# Side-chain preferences of a minibinder against ribosomal protein S18-alanine N-acetyltransferase

A surface that mixes aromatic and aliphatic side chains with charges and hydroxyl groups sets a binder two tasks at once: it must cover the nonpolar patches, and it must find partners for the polar groups it takes away from water. The site considered here, on ribosomal protein S18-alanine N-acetyltransferase from Actinomycetota, spreads such a mixture across helices, strands and loops. The binder is a helical miniprotein of 66 residues.

Target sequence: MSAAARPDPEALEVHIVPMRRRHLRSVLRIEGEVYPRPWSMSLFLSELALRSTRAYFVARVGREVVGYVGLMMTVDDGHITTIAVDPRWHRHKIGSRLLLAAAREAIARGAASLTLEVRMANVGAQELYRRFGFRPVGVRKNYYAETNEDALVMWAHEVDQAEYGELLDALERQVPGQTVVESPKRW

Starting binder sequence: MTFKEKVKDSVKDIEDPAEIILVLEAHVQAVKRAKGKISAKERREQLKIVDQLQIDFLIEQRMKGS

Predicted complex (target, then binder):
């Protein structure tokens, strides 16, 4: 089966590009595998139209969409609204590549902090976010109603400081292979 | 009515989540255009309110419909 023929990590080339309408079939497939109540096509399309406050990216290997991330800029902060990796592509640092791109985009747009929510049970994702400087600050009860599961609210502060940029550079150096990032136009 | 209540009222009868997001973003743009008409402090607080309403709404779209 093709799952046993995983690509050599050092040969892997992942492209992080702005999410476009043409990606949405693949995005919705991953959405349905990762989230109990996936967003609709129309909601994604509305988010994509809001380029001044939104930045959505897909991660691609060749033509295959393997993950995505969404960012909403608020007054002082960037909020990671969604981040998902195709389960067949776990352990290829797709989440790290996406989060690097989102964090750098938020910083370029003037964010002083980043925030997100994550399932209490998702220890792997929580560990990833801790490496990116996020720390827990609170719990949203019954956030994932389909599973009756709480969400951990996490924040990374002072992301506009040079020390955070150095952290991102260090995290990027730990990613095998190559990541090629295309920034969205800012109008 | 408070600013927050006014914004919530503007979307209360809209069923389409995509339309709700677009209306909430229109409030963001209106507050931005109010520069010089309200204090910088009040404008920043109003932007934070609408931003948080958008975040809460996007999150709620992933919860089980109650």
């Amino acid at each position: 089966m093709s799952a046993a023929a995983r690509p050599d990590p050092e040969a892997l080339e992942v492209h992080i590009v702005p999410m476009r309408r043409r990606h949405l079939r693949s995005v919705l497939r991953i959405e349905g595998e990762v989230y109990p109540r996936p967003w609709s096509m129309s909601l994604f399309l509305s988010e994509l139209a809001l380029r001044s406050t939104r930045a959505y990216f897909v991660a691609r290997v060749g033509r295959e969409v393997v993950g995505y991330v969404g960012l909403m800029m608020t007054v002082d902060d960037g909020h990671i609204t969604t981040i998902a990796v195709d389960p067949r592509w776990h352990r290829h640092k797709i989440g790290s590549r996406l989060l690097l791109a989102a964090a750098r985009e938020a910083i370029a747009r003037g964010a002083a902090s980043l925030t997100l929510e994550v399932r209490m049970a998702n220890v792997g994702a929580q560990e990833l976010y801790r490496r990116f400087g996020f720390r827990p600050v609170g719990v949203r009860k019954n956030y994932y109603a389909e599973t009756n599961e709480d969400a951990l609210v996490m924040w990374a502060h002072e992301v506009d400081q040079a020390e955070y940029g150095e952290l991102l550079d260090a995290l990027e150096r730990q990613v095998p292979g190559q990541t090629v990032v295309e920034s969205p136009k800012r109008w | 009515m408070t600013f927050k209540e006014k914004v919530k009222d503007s979307v209360k009868d809209i069923e389409d989540p995509a339309e709700i997001i677009l209306v909430l973003e229109a409030h963001v743009q209106a507050v931005k255009r109010a520069k010089g008409k309200i204090s910088a402090k009040e404008r920043r607080e109003q932007l934070k309110i609408v931003d948080q309403l958008q975040i809460d709404f996007l999150i709620e779209q992933r919860m089980k419909g109650s």

All structures and rankings here come from prediction, not from measurement. Each mutant is made from the working design, the best binder so far, and is compared with it. Substitutions are always in the binder.

## 1. Asp16→Asn

The Asp16→Asn mutant ranks about level with the starting design, which stays in place. Both side chains make only glancing contact with target Ser42 from this loop position. Asparagine keeps the size of aspartate and removes its charge, so the charge appears to matter little here.

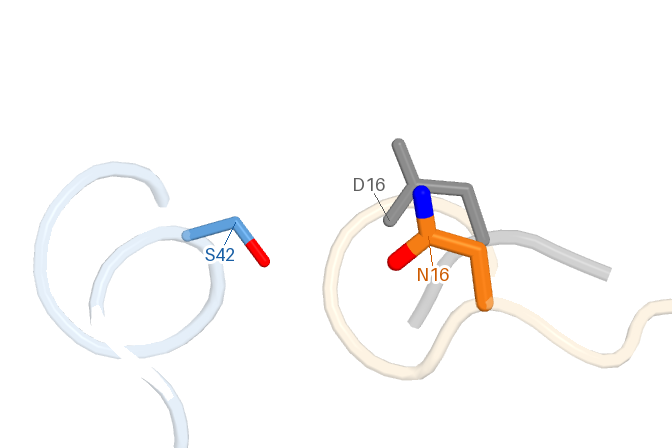
Asp16→Asn beside target Ser42, with the old side chain in gray, the new one in orange and the target in blue. Throughout, dashed lines are the polar contacts of just the one model drawn; a bond that most other predictions lack is treated as absent in the text.

## 2. Val28→Leu

With Val28→Leu the binder ranks higher, and this mutant becomes the working design. Valine, in helix 2, has no persistent contact with the target, while the longer leucine just reaches target Thr53. So light a touch hardly explains the gain. Leucine generally suits a helix better than β-branched valine does, which may contribute.

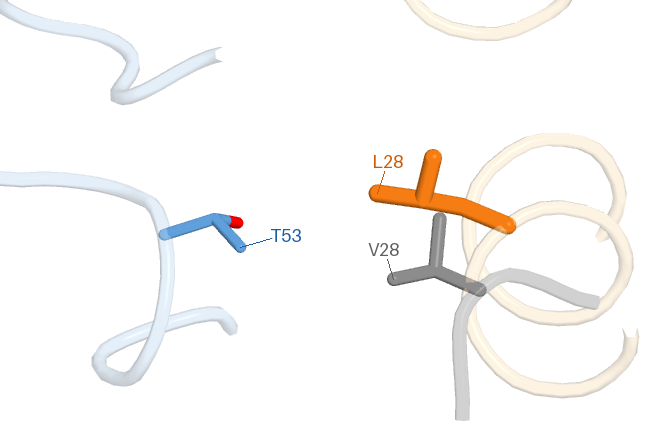
Val28→Leu with target Thr53.

## 3. Ser10→Ala

Ser10→Ala leaves the ranking essentially unchanged and is not kept. The position lies in helix 1, and neither residue makes a lasting contact with the target. Removing the hydroxyl therefore takes nothing directly from the interface.

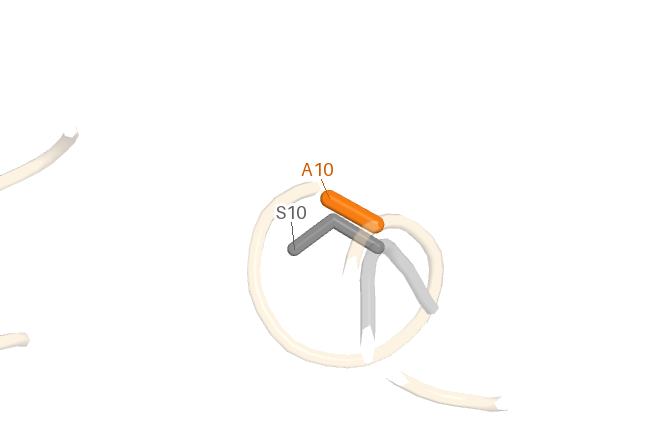
Ser10→Ala, with no target residue near enough to be drawn.

## 4. Ile21→Lys

The Ile21→Lys mutant ranks far lower, so isoleucine stays. In helix 2, Ile21 rests against target Leu43. Lysine gives up that nonpolar contact, lies against and hydrogen-bonds to target Ser46, and forms a salt bridge with target Glu47, but it also comes close to the positive charge of target Arg54.

Nearby, binder Ala18 loses its contact with target Ser42 and its backbone hydrogen bond to target Ser46, and binder Leu22 also parts from that serine. The new polar pairings probably cannot repay the charge repulsion and the disturbed seating of the helix.

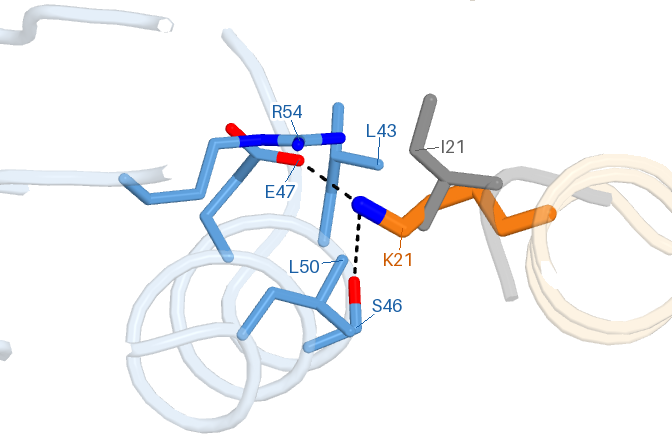
Ile21→Lys among target Leu43, Ser46, Glu47, Leu50 and Arg54.

## 5. Ile55→Ala

Ile55→Ala ranks far lower than the working design and is discarded. From helix 3, isoleucine lies against target Met72 and His79, both on strands, whereas alanine reaches only the histidine. The salt bridge from binder Arg44 to target Asp76 also disappears, as does the contact of binder Asp51 with target Met72. The shape of isoleucine likely helps seat this stretch of helix in a way that a lone methyl group cannot.

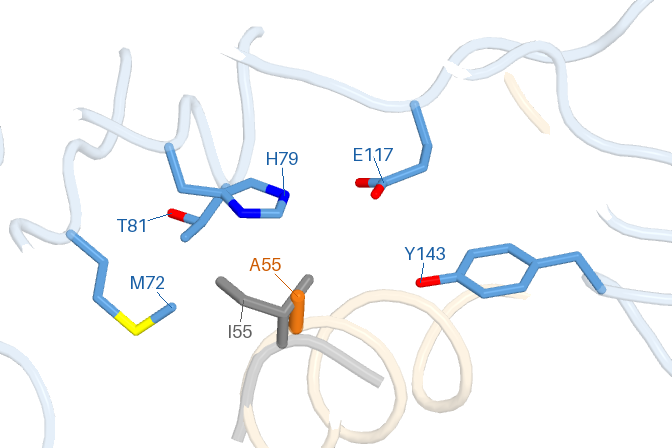
Ile55→Ala with target Met72, His79, Thr81, Glu117 and Tyr143.

## 6. Met63→Arg

The ranking holds steady with Met63→Arg, and methionine is retained. Near the end of helix 3, Met63 contacts target Tyr144 and makes a backbone hydrogen bond to target Arg37. Arginine instead extends along target Tyr143, Tyr144 and Ala145 and hydrogen-bonds to the backbone of the first. The broader contact brings no advantage, perhaps because one set of interactions simply replaces another.

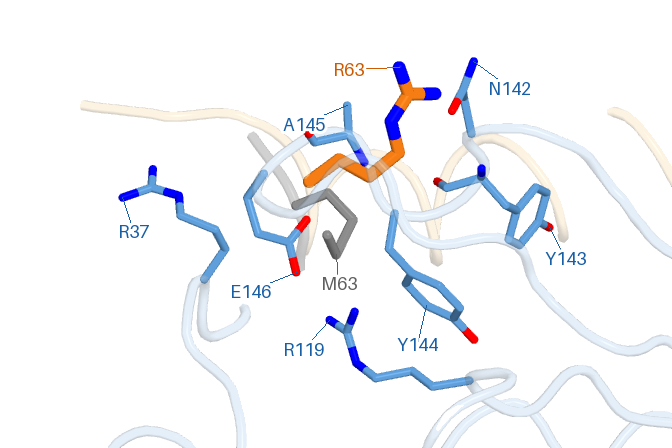
Met63→Arg near target Arg37, Tyr143, Tyr144 and Ala145.

## 7. Leu58→Phe

Leu58→Phe ranks higher and is carried forward. Leucine, in helix 3, sits among target Trp39, Leu43, Glu47 and Thr81, with a backbone hydrogen bond to the tryptophan. Phenylalanine keeps the side-chain contacts with target Trp39, Glu47 and Thr81 and adds Met72, although the Leu43 contact and the hydrogen bond lapse.

Binder Asp51 and Ile55 lose touch with target Met72, while binder Arg62 gains a hydrogen bond to the backbone of target Arg37. A plausible reading is that the larger, flat ring fills this largely nonpolar hollow more completely.

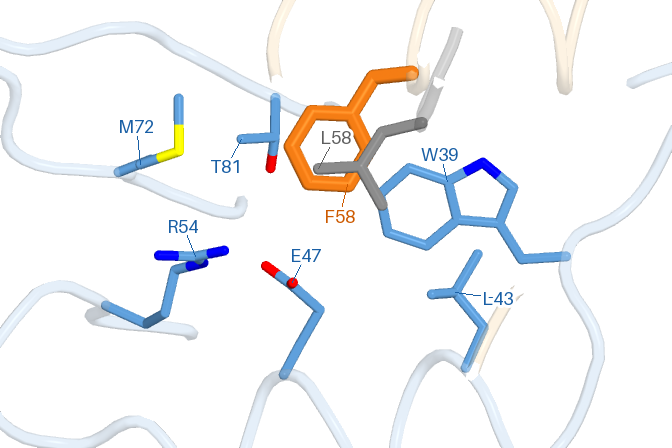
Leu58→Phe among target Trp39, Leu43, Glu47, Met72 and Thr81.

## 8. Arg62→Gly

With Arg62→Gly the binder ranks lower, and arginine is kept. This helix 3 arginine forms a salt bridge with target Glu31, lies against target Tyr35 and Trp39, and hydrogen-bonds to target Thr82 and the backbone of target Arg37. Glycine only grazes Arg37. The drop probably reflects the loss of a side chain suited to both acidic and aromatic neighbours, and glycine may also loosen the helix.

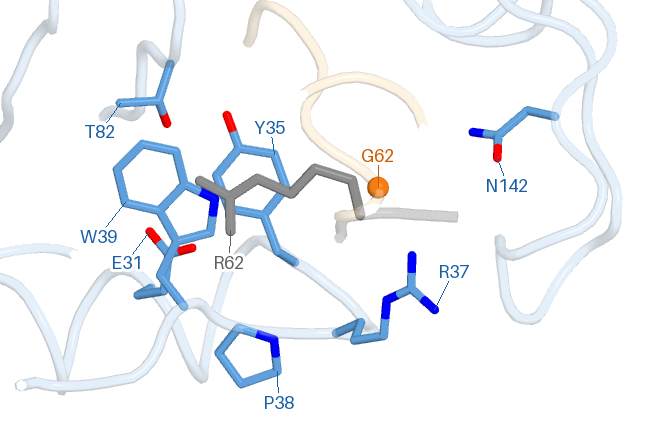
Arg62→Gly with target Glu31, Tyr35, Arg37, Trp39 and Thr82.

## 9. Arg44→Lys

Arg44→Lys makes no appreciable difference to the ranking, so the working design is unchanged. Arginine, in helix 3, forms a salt bridge with target Asp76, whereas lysine leans against the adjacent target Val75. That particular bridge seems dispensable, at least when another long, positive side chain occupies the position.

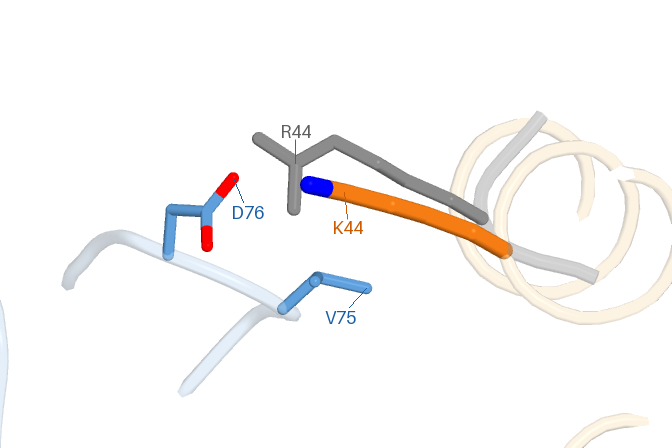
Arg44→Lys beside target Val75 and Asp76.

## 10. Ile59→Asn

The Ile59→Asn mutant ranks far lower and is set aside. Isoleucine, in helix 3, lies against target Glu117 and Arg140. Asparagine instead contacts target Tyr143 and hydrogen-bonds to it. Binder Ile55 regains target Met72, but the hydrogen bonds from binder Ala18 to target Ser46 and from binder Arg62 to target Arg37 are lost.

Charged side chains have hydrocarbon stems that a nonpolar residue can cover. A small amide probably does this poorly and costs more to remove from water, despite its new hydrogen bond.

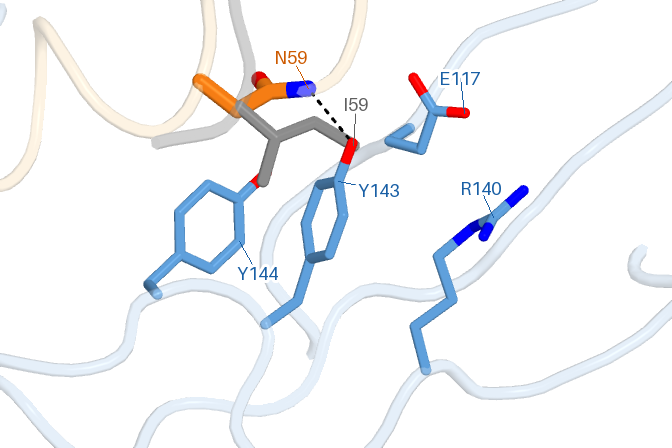
Ile59→Asn with target Glu117, Arg140, Tyr143 and Tyr144.

## 11. Gln29→Tyr

Gln29→Tyr ranks on a par with the working design and is not adopted. Glutamine, in helix 2, brushes target Ser52 and Thr53, and tyrosine finds no consistent partner. The position appears peripheral, with little for an aromatic ring to cover.

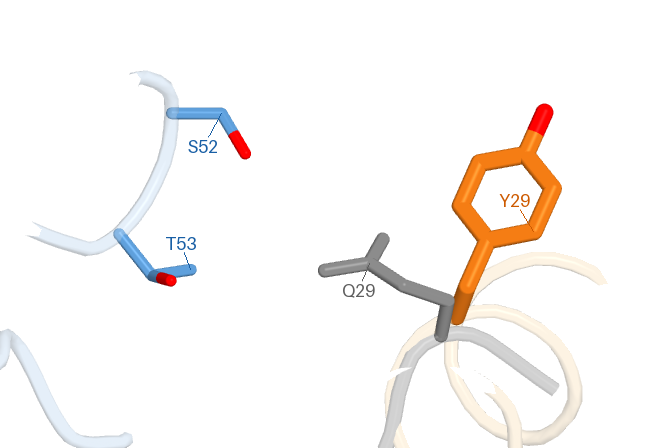
Gln29→Tyr near target Ser52 and Thr53.

## 12. Ile55→Met

Ile55→Met moves the binder lower in the ranking, and isoleucine remains. Both residues contact target His79, so the differences lie elsewhere. Binder Arg44 loses its salt bridge with target Asp76, and binder Gln54 its hydrogen bond to target Arg54. Binder Asp51 loses a hydrogen bond to the backbone of target Val75 and approaches the like charge of target Asp77.

Taken with the larger drop for alanine, this suggests that nonpolar character alone is not enough. The compact, branched shape of isoleucine may keep the neighbouring polar pairs aligned.

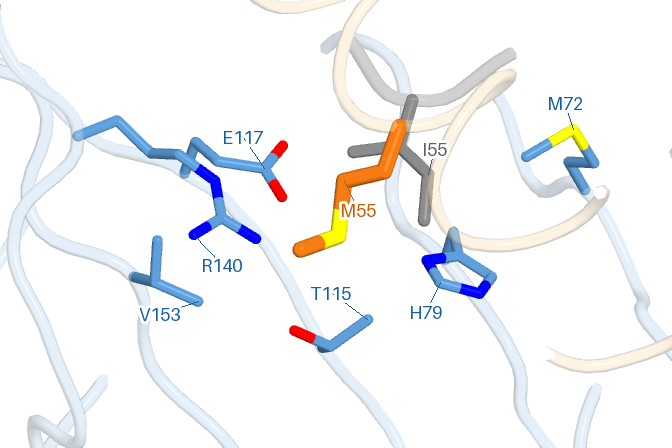
Ile55→Met with target Met72, His79, Thr115, Glu117, Arg140 and Val153.

## 13. Lys48→Tyr

The Lys48→Tyr mutant ranks lower and is not carried forward. Lysine, in helix 3, only skims target Val75 and Asp76, and tyrosine makes no stable contact. Binder Gln52 gains a hydrogen bond to target Arg140 and binder Ile55 meets target Met72, while binder Arg62 loses its bond to the backbone of target Arg37. These mixed changes do not clearly explain the result, though a positive charge may be useful near the acidic target loop.

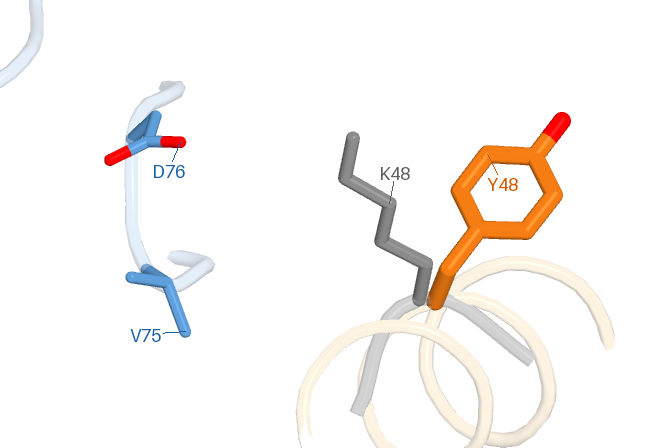
Lys48→Tyr near target Val75 and Asp76.

## 14. Ala18→Gly

Ala18→Gly ranks higher and joins the working design. Alanine, early in helix 2, rests against target Ser42 and makes a backbone hydrogen bond to target Ser46. Glycine makes backbone hydrogen bonds to both serines, and binder Asp16 now also bonds to target Ser42.

Farther away, binder Ile55 recovers target Met72 and binder Phe58 gains a backbone hydrogen bond to target Trp39, while binder Arg62 loses its bond to target Arg37. Removing the methyl group probably lets the backbone approach the target helix more closely, outweighing the usual cost of glycine in a helix.

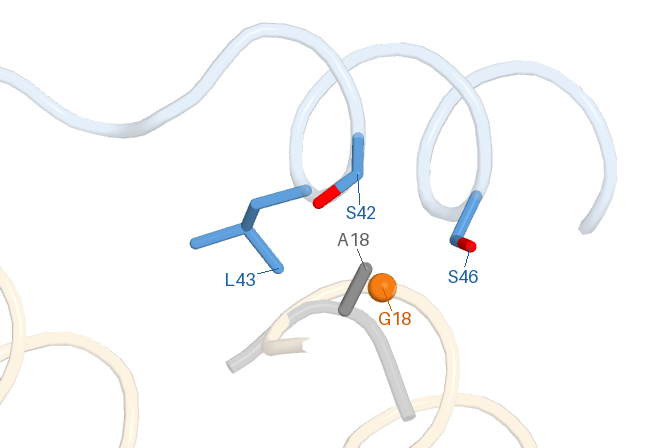
Ala18→Gly against target Ser42, Leu43 and Ser46.

## 15. Met63→Phe

With Met63→Phe the ranking is about the same, and methionine stays. Methionine lies against target Tyr143 and Tyr144, whereas phenylalanine contacts target Arg119 and Ala151, and binder Lys64 gains a backbone hydrogen bond to target Arg37. As with arginine, this end of the helix seems able to exchange partners with little net effect.

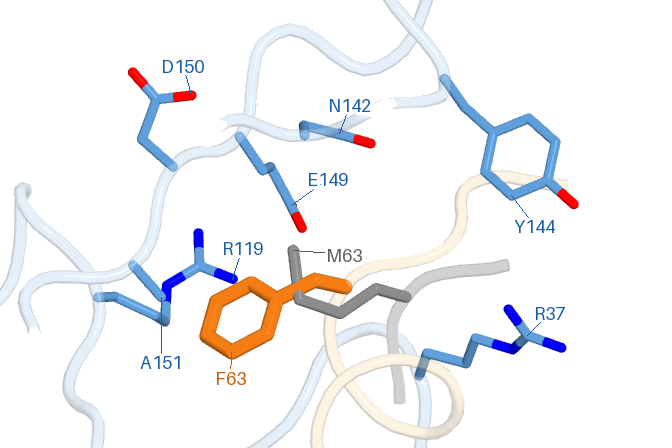
Met63→Phe near target Arg37, Arg119, Tyr144 and Ala151.

## The resulting design and what the target favors

The best design overall is mutant 14, which carries Ala18→Gly, Val28→Leu and Leu58→Phe. It ranks far higher than the start, and its interface is predicted with confidence.

Final binder sequence: MTFKEKVKDSVKDIEDPGEIILVLEAHLQAVKRAKGKISAKERREQLKIVDQLQIDFFIEQRMKGS

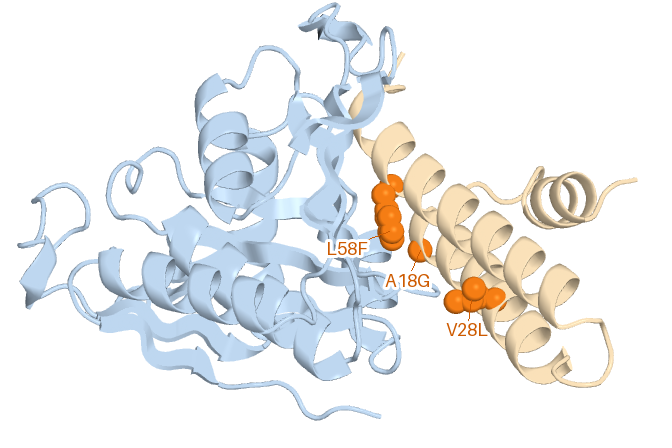
The whole final complex, with the target in pale blue, the binder in pale orange and the side chains that differ from the start as orange spheres.

Binder helices 2 and 3 carry the modelled interface. On helix 3, the predictions favor an aromatic ring at position 58, between target Trp39 and Met72. They favor branched nonpolar side chains at 55, against target Met72 and His79, and at 59, against target Glu117 and Tyr143. Arginine suits position 62, where it meets target Glu31 and the nearby aromatic rings, and lysine is preferred to tyrosine at 48.

On helix 2, the predictions favor glycine at 18, facing target Ser42 and Ser46, a nonpolar residue at 21 against target Leu43, and leucine over valine at 28. Binder Glu25 and Gln54 pair with target Arg54, and binder Asp56 with target Arg140, though no mutant tests these positions. Binder positions 10, 16, 29, 44 and 63 tolerate the substitutions tried.

The changes to avoid, on these predictions, are a positive charge at binder position 21, a truncated or unbranched side chain at 55, a small polar residue at 59 and removal of the side chain at 62. At 21 and 59 in particular, nonpolar contact is favored over the new hydrogen bonds or salt bridge gained in its place.